Mutating a minibinder against bacterial phospholipase D

The target is a bacterial phospholipase D, possibly a single domain of it: MKNLATWLLAAAFTTAALPAFAVEPSVQVGYSPEGSARVLVLSAIDSAKTSIRMMAYSFTAPDIMKALVAAKKRGVDVKIVIDERGNTGRASIAAMNYIANSGIPLRTDSDFPIQHDKVIIVDNVTVETGSFNFTKAAETKNSENAVVIWNMPKLAESFLEHWQDRWNRGRDYRSSY

The starting minibinder is: NAVDQLDPDDRHFLEFLEVLIEILYGGGSFADLGDDDDDDDDDDDEDAANYLAELEAYRRALLA

Co-folded model of the target and the binder:
């Protein structure tokens, strides 16, 4: 009788099974010009708690740039690597200066004809990908798809290795003003 | 003036918006806003005007 009560207390230790199973993987898709791709991309950035690792080709949309700076201000560890040759125009330089002046580490990669990736890795568990360049035209004019794969750590790790390789090739960008 | 009273991040954002506004006032297209994939010769003037109005609203909100 007394030994059964002791074992019941030891069995109560099995409540170490925390709500980890509450984080199931899921997939969402959005489209342009309908507006759901833009909303989904912004939702991925806004969800960030610990880190953002981003790869881009064209990198100019003001609302996306502002969302990245807002993440930095929340204390999210943001790092971005973009294509060099695709980001030499006035609009691109202005976006890059805004990001760099906000204290976000930014690099440019010139090792490929084009770094054509459009990827956001959030909190090492979530991946945004698709055709969606981070531009106003991708938000409202072009036919685009954006996919967010929520809570897929193995997939996010694979993308992060890819991101890390491109980051290591990159040159640090310093604001020109 | 209002610009001098902005925090540094909002001041940098204003600088970014002003470049985009200048491009569109100069008759620039969405291609001139850094979109890589398109021949924007056929851009709708109404689309550019709508975007310019959006950017000017951002600017006004920052300076209020």
């Amino acid at each position: 009788m007394k030994n059964l009560a002791t074992w019941l207390l030891a069995a109560a230790f099995t409540t170490a099974a925390l709500p980890a199973f509450a984080v199931e993987p899921s997939v969402q898709v959005g489209y342009s010009p309908e507006g759901s791709a833009r909303v989904l991309v912004l939702s991925a950035i806004d969800s960030a708690k610990t880190s953002i690792r981003m790869m881009a080709y064209s990198f100019t949309a003001p609302d996306i740039m502002k969302a990245l700076v807002a993440a930095k201000k929340r204390g999210v560890d943001v790092k971005i690597v973009i294509d060099e040759r695709g980001n030499t125009g006035r609009a691109s330089i202005a976006a890059m200066n805004y990001i760099a002046n906000s204290g976000i580490p930014l690099r440019t990669d010139s090792d490929f004809p084009i770094q054509h990736d459009k990827v956001i890795i959030v909190d090492n568990v979530t991946v945004e990908t698709g055709s969606f360049n981070f531009t106003k035209a991708a938000e409202t004019k072009n036919s685009e798809n954006a996919v967010v794969i929520w809570n897929m750590p193995k997939l996010a790790e694979s993308f992060l290795e890819h991101w890390q390789d491109r980051w290591n090739r990159g040159r640090d960008y310093r604001s020109s003003y | 003036n209002a610009v001098d009273q902005l925090d540094p991040d909002d001041r940098h954002f204003l600088e970014f918006l002003e470049v985009l506004i200048e491009i569109l006032y100069g008759g620039g297209s969405f291609a001139d806003l850094g979109d890589d994939d398109d021949d924007d010769d056929d851009d709708d003037d109404e689309d550019a005007a709508n975007y310019l109005a959006e950017l000017e609203a951002y600017r006004r909100a920052l300076l209020a």

Every structure and binding outcome described here comes from computation, and none from experiment.

What does F16V+V19A+F30K do to the starting binder? The mutant is predicted to bind far worse. In the binder's first helix, F16 lies against target P62, M65, A94, A95 and Y98, and V19 against target R90 and A94, while loop residue F30 meets target K136, A137 and K141. The mutant has no reliably modelled placement. Shrinking two hydrophobic side chains and putting a lysine among lysines could each contribute. The starting design remains the template, the best design so far, on which each mutant is built.

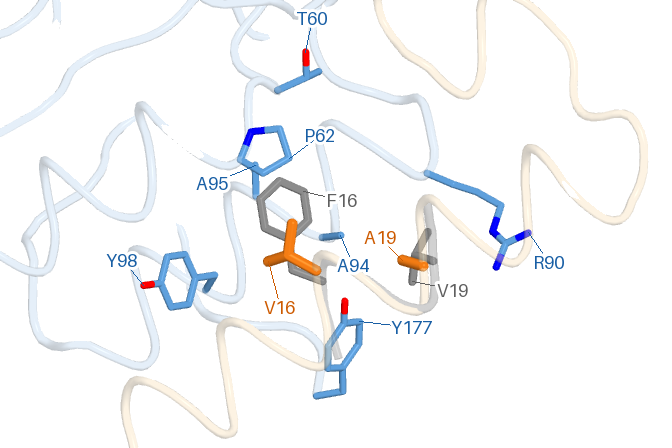
F16V and V19A near target P62, R90, A94, A95 and Y98, with old side chains in gray, new ones in orange and target residues in blue. Throughout, dashed lines are the polar contacts of just the one model drawn; some don't hold up in repeat predictions, and the text doesn't count them.

How does D10N+F13D fare? It underperforms badly in silico and is discarded. Binder F13, in the first helix, rests on target P62, K66 and Y98, whereas D10 only grazes target K66. The mutant cannot be placed with confidence. F13D is the likelier cause, since aspartate is costly to bury and cannot cover the nonpolar surface that a phenyl ring does.

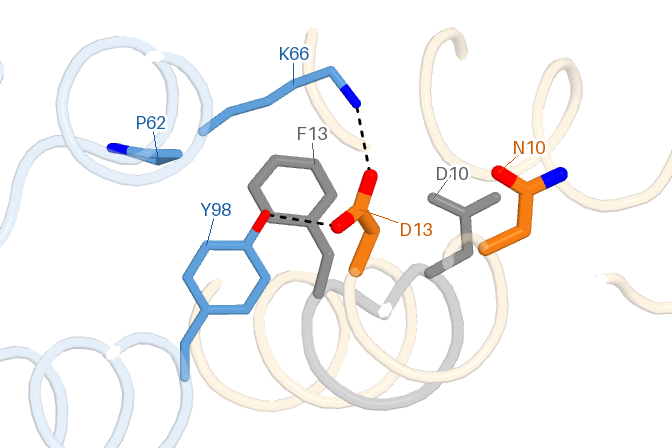
F13D and D10N with target P62, K66 and Y98.

What follows from D32Y+D36M+D38H in the binder's acidic loop? Predicted binding is about the same, so the template stays. Binder D36 sits against target Y57, while M36 only brushes target Y57, S58 and G86. Positions 32 and 38 keep their marginal contacts with target A91 and N142, respectively. These three negative charges appear dispensable in this template.

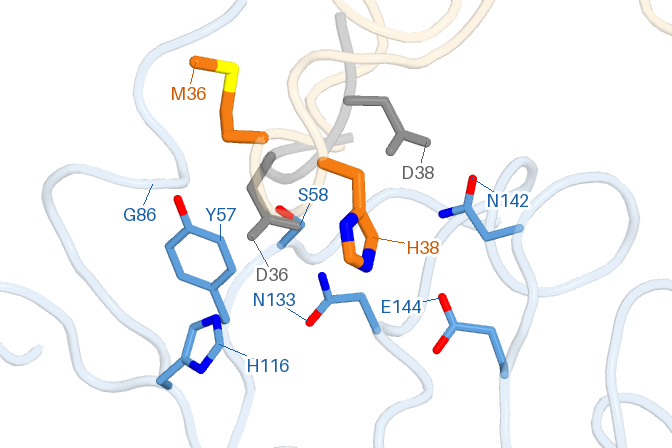
D36M and D38H near target Y57, S58, G86 and N142.

What is the effect of E15R+Y25R+D41S? The predicted effect is positive, and this mutant becomes the template. In the first helix, E15 hardly reaches target Y177, but R15 lies against it, as suits a flat, cationic group beside an aromatic ring. Binder D9 also gains a hydrogen bond to target S102. Positions 25 and 41 have no lasting target contact before or after, so R15 is the most plausible contributor, though it is not tested alone.

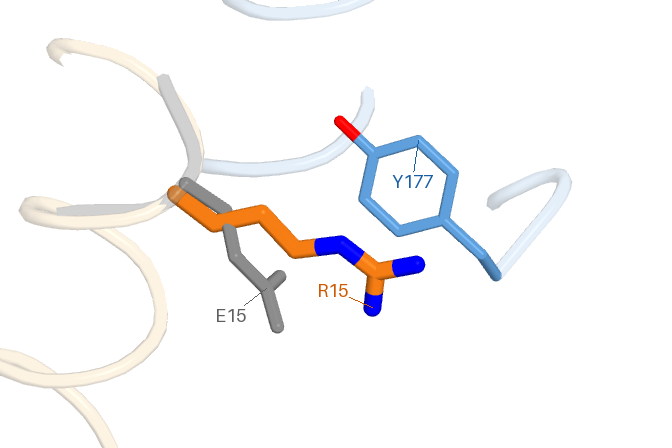
E15R beside target Y177.

How does E22D+D47R compare with the template? It performs about equally in silico and is not kept. The shorter D22 preserves the first helix's salt bridge to target R90. In the second helix, D47 gives up a salt bridge to target K141, while R47 lies along that lysine and hydrogen-bonds to the backbone of target T140. Binder D9 loses its bond to target S102. The gains and losses may cancel.

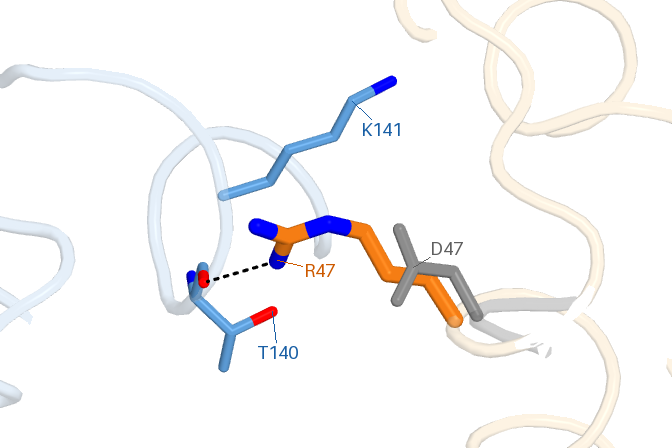
D47R with target T140 and K141.

What happens with D39V+D40P+D47R? The mutant is predicted to bind better and becomes the template. Loop positions 39 and 40 previously have no stable target contact; now V39 makes a backbone hydrogen bond to target K141 and P40 lightly touches it. R47 again trades a salt bridge for packing against that lysine, but this time binder D38 and D44 form salt bridges to it. The bond from binder D9 to target S102 is again lost. Valine and proline restrict backbone motion and may help arrange the loop around the lysine.

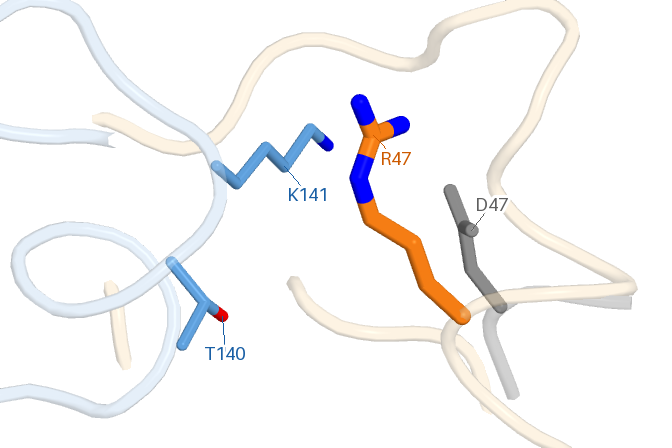
D47R beside target T140 and K141.

Where does E22D+D45A leave the design? It outperforms the template in silico, and both mutations carry forward. Binder position 22 bridges to target R90 with either acid, and position 45, in the second helix, has no persistent target contact in either form. The contacts do not explain the gain. Alanine may favor the helix and ease repulsion in a very acidic stretch.

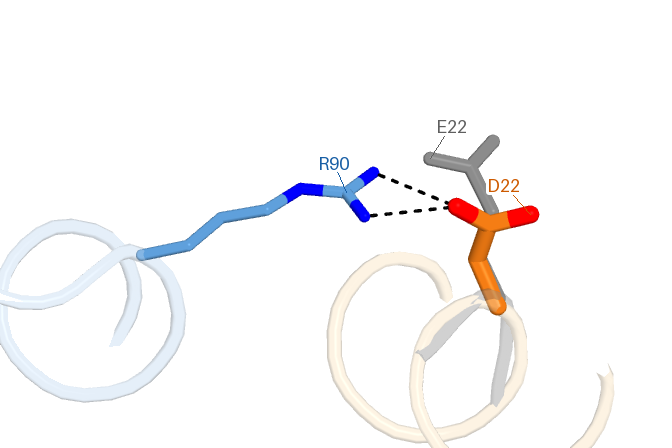
E22D with target R90.

What does D9I+R15V+S41E do? It is predicted to weaken binding greatly and is dropped. Binder D9, early in the first helix, touches target V69 and forms a salt bridge with target K73; I9 contacts target K73 and S102 but cannot pair charges. V15 still meets target Y177, and E41 loses the faint contact of S41 with target K141. Binder D36 also loses its hold on target Y57 and S58. The missing salt bridge and loosened loop may both matter.

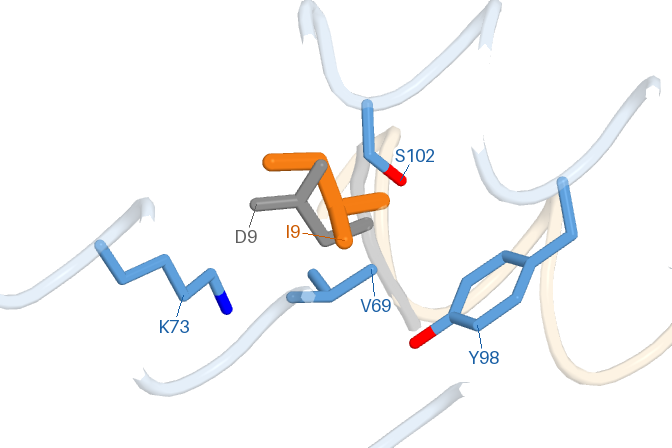
D9I among target V69, K73, Y98 and S102.

How does the binder's loop respond to D32E+D35A? The predicted effect is negative, and the template is retained. Binder D35 hydrogen-bonds to target T135 and nestles against T135 and A137. A35 instead contacts target Y57 and makes a backbone hydrogen bond to target S58, both of which binder D36 loses. Position 32 skims target A91 either way. Removing the hydrogen-bonding side chain at 35 probably lets the loop slip.

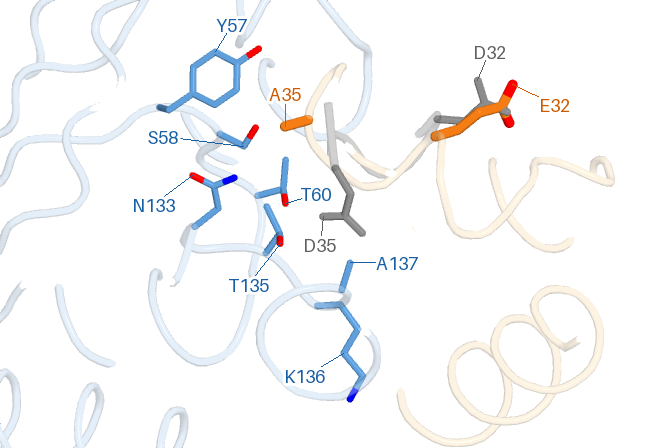
D35A and D32E near target Y57, S58, T135 and A137.

What comes of N1S+D32E+N50A? Predicted binding is essentially unchanged, and the mutant is set aside. Binder positions 1, at the chain's start, and 50, in the second helix, do not engage the target steadily before or after. E32 grazes target A91 just as D32 does. Its tolerance here supports D35A as the source of the preceding loss.

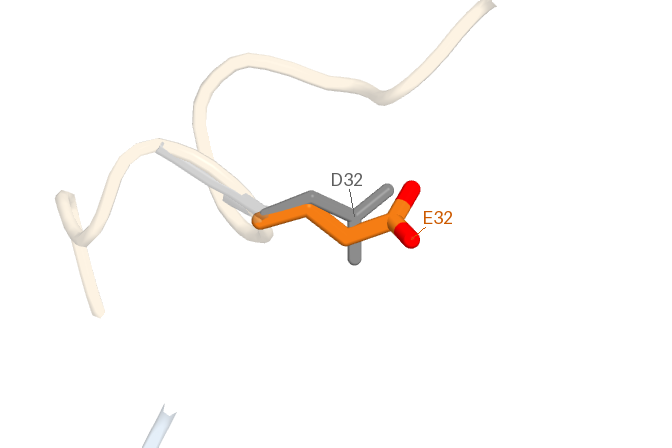
D32E, with no target residue close enough to be drawn.

How does D7Q+L20Y+L55H perform? It is predicted to bind much worse and is not adopted. Q7, just before the first helix, loses the salt bridge from D7 to target K73. Y20, within that helix, keeps leucine's contacts with target P62 and A91 and also reaches target K136. In the second helix, H55 presses on target P62, which L55 only brushes. Binder R47 ends up near the like charge of target K141, and binder D36 loses its backbone bond to target S58. The new rings may crowd the interface, compounding the lost charge pair.

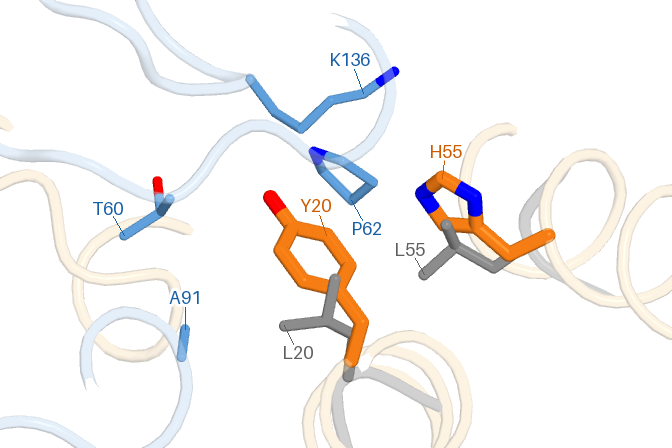
L20Y and L55H with target T60, P62, A91 and K136.

What is predicted for A31E+D42P+N50A? The effect is roughly neutral, leaving the template in place. Binder loop positions 31 and 42 and helical position 50 make no sustained target contact with either set of side chains. Binder G34 loses its backbone hydrogen bond to target S58, apparently at little cost.

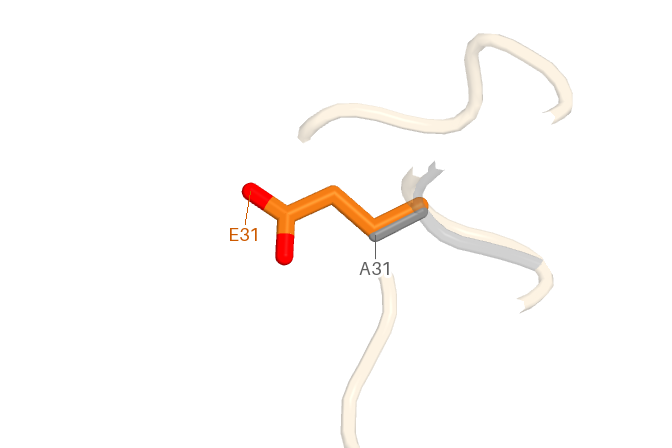
A31E, with no target residue within drawing range.

Does A2P+L17I alter predicted binding? Hardly at all, and neither mutation is kept. Binder position 2 stays out of the interface, and in the first helix both L17 and I17 just reach target P62. Binder Y51 gains contact with that proline without evident benefit. A swap between similar hydrophobic residues at a marginal contact plausibly changes little.

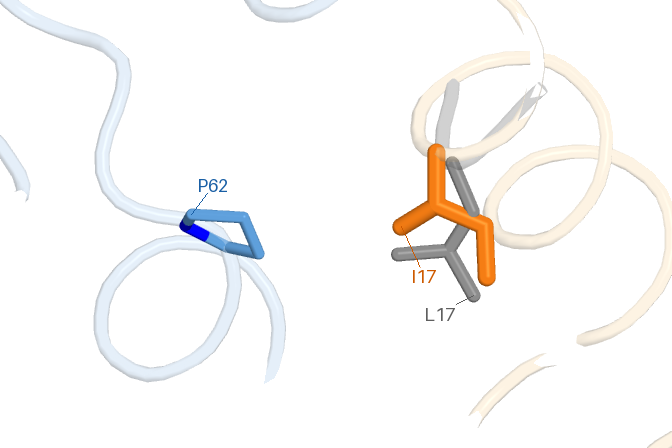
L17I beside target P62.

What results from P40D+R47L+Y51H? The mutant underperforms in silico, so the template stands. Restoring aspartate at loop position 40 removes a light contact with target K141. In the second helix, L47 still lies against that lysine and H51, like Y51, against target K136. Binder F30 gains contact with target K136, while binder D36 loses its backbone bond to target S58. A more flexible loop or the smaller ring at 51 could be responsible, but the contacts do not settle it.

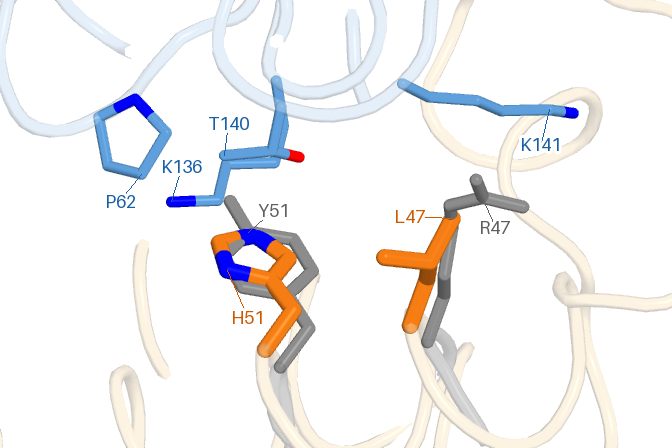
R47L and Y51H with target P62, K136, T140 and K141.

How does F13I+L20Y+D37N turn out? The predicted effect is strongly negative, and the mutant is discarded. Binder I13 retains target Y98 but loses P62 and K66. Nearby, binder D7 and D10 lose their salt bridges to target K73 and K66, and binder D9 leaves target V69. Y20 keeps leucine's contacts and adds hydrogen bonds to the backbone of target T60 and A91, while loop position 37 remains peripheral. The start of the first helix seems to loosen. Both mutants containing L20Y fare poorly, as do both replacing F13, so either change may contribute.

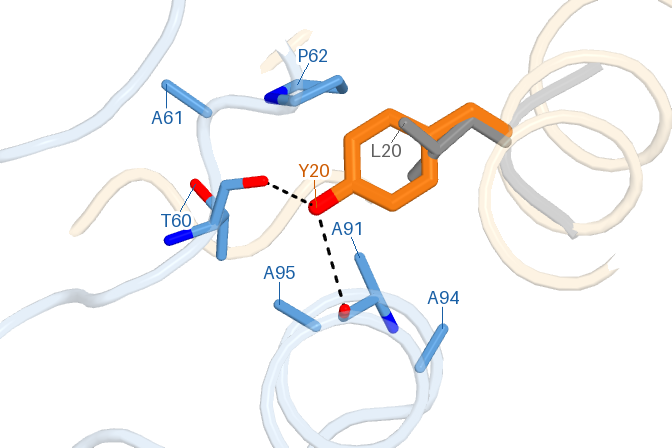
L20Y near target T60, P62, A91, A94 and A95.

What does D32E+D42P do in the binder's loop? It roughly matches the template in silico and is not kept. Position 32 still skims target A91, position 42 still has no stable target contact, and binder Y51 gains contact with target P62. Both mutations also appear in earlier neutral mutants, suggesting that these peripheral sites tolerate them.

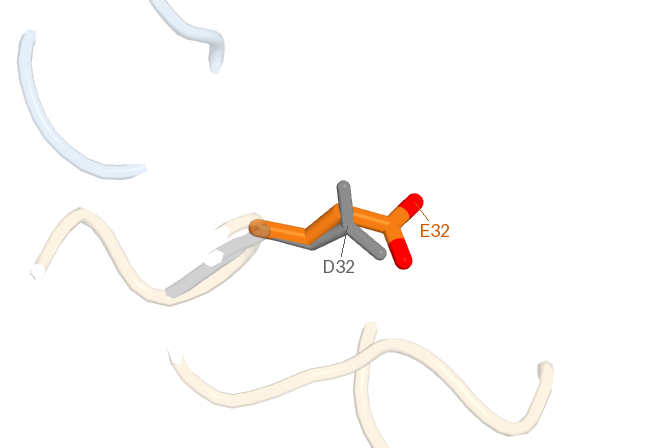
D32E, with no target residue near enough to show.

What does D9Y+I23D+D32Y bring? It is predicted to weaken binding and is not carried forward. Binder Y9 lies against target V69, K73 and S102 but lacks aspartate's salt bridge. Later in the first helix, D23 exchanges isoleucine's packing against target R90 and A91 for a salt bridge to R90. Y32 loses a slight contact with target A91, and binder D35 moves from target T135 and A137 to Y57 and N133. The new contacts apparently fail to make up for those they replace.

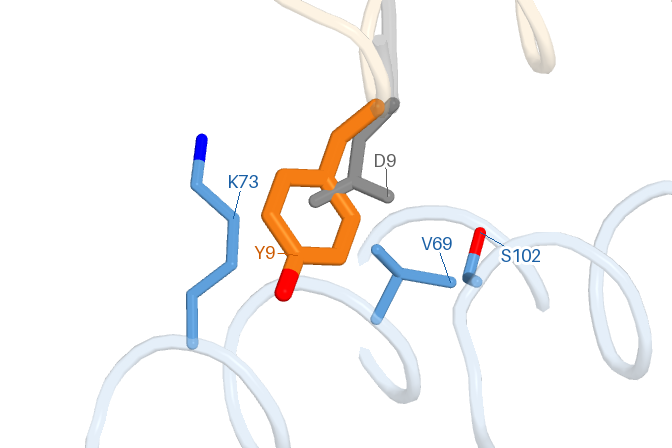
D9Y with target V69, K73 and S102.

The best design overall carries E15R+E22D+Y25R+D39V+D40P+D41S+D45A+D47R, has a confidently modelled interface and is predicted to bind far better than the start: NAVDQLDPDDRHFLRFLEVLIDILRGGGSFADLGDDDDVPSDDDAERAANYLAELEAYRRALLA

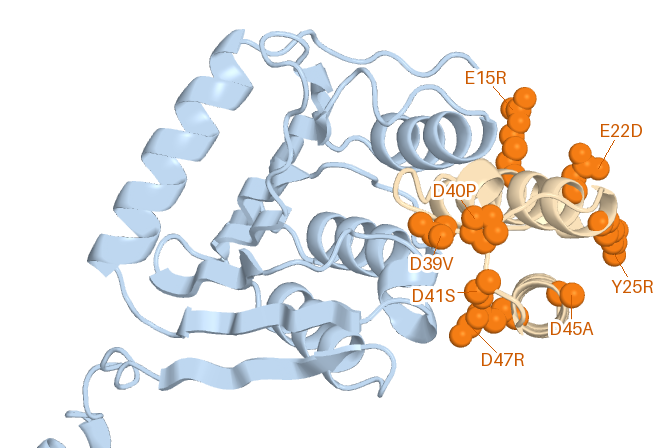
The whole final complex, with the target in pale blue, the binder in pale orange and side chains that differ from the start as orange spheres.

Against this target, the predictions favor a helix whose hydrophobic face, binder F13, F16, V19, L20 and I23, covers the patch around target P62, A91, A94 and Y98. Charged residues border that face: binder D7 and D9 pair with target K73, D10 with target K66 and D22 with target R90, while R15 lies against target Y177. In the loop, the predictions favor D35 hydrogen-bonded to target T135, with V39 and P40 beside target K141 and binder D38 and nearby D44 pairing with its charge. Binder Y51 and E54 meet target K136.

The predictions disfavor mutants that shrink or charge the hydrophobic face, put tyrosine at binder position 20, or remove the acids at 7, 9 or 35, although each of these changes comes with others. Binder positions 1, 2, 31, 32, 42 and 50 appear tolerant, and extra contacts alone are no guarantee of better predicted binding.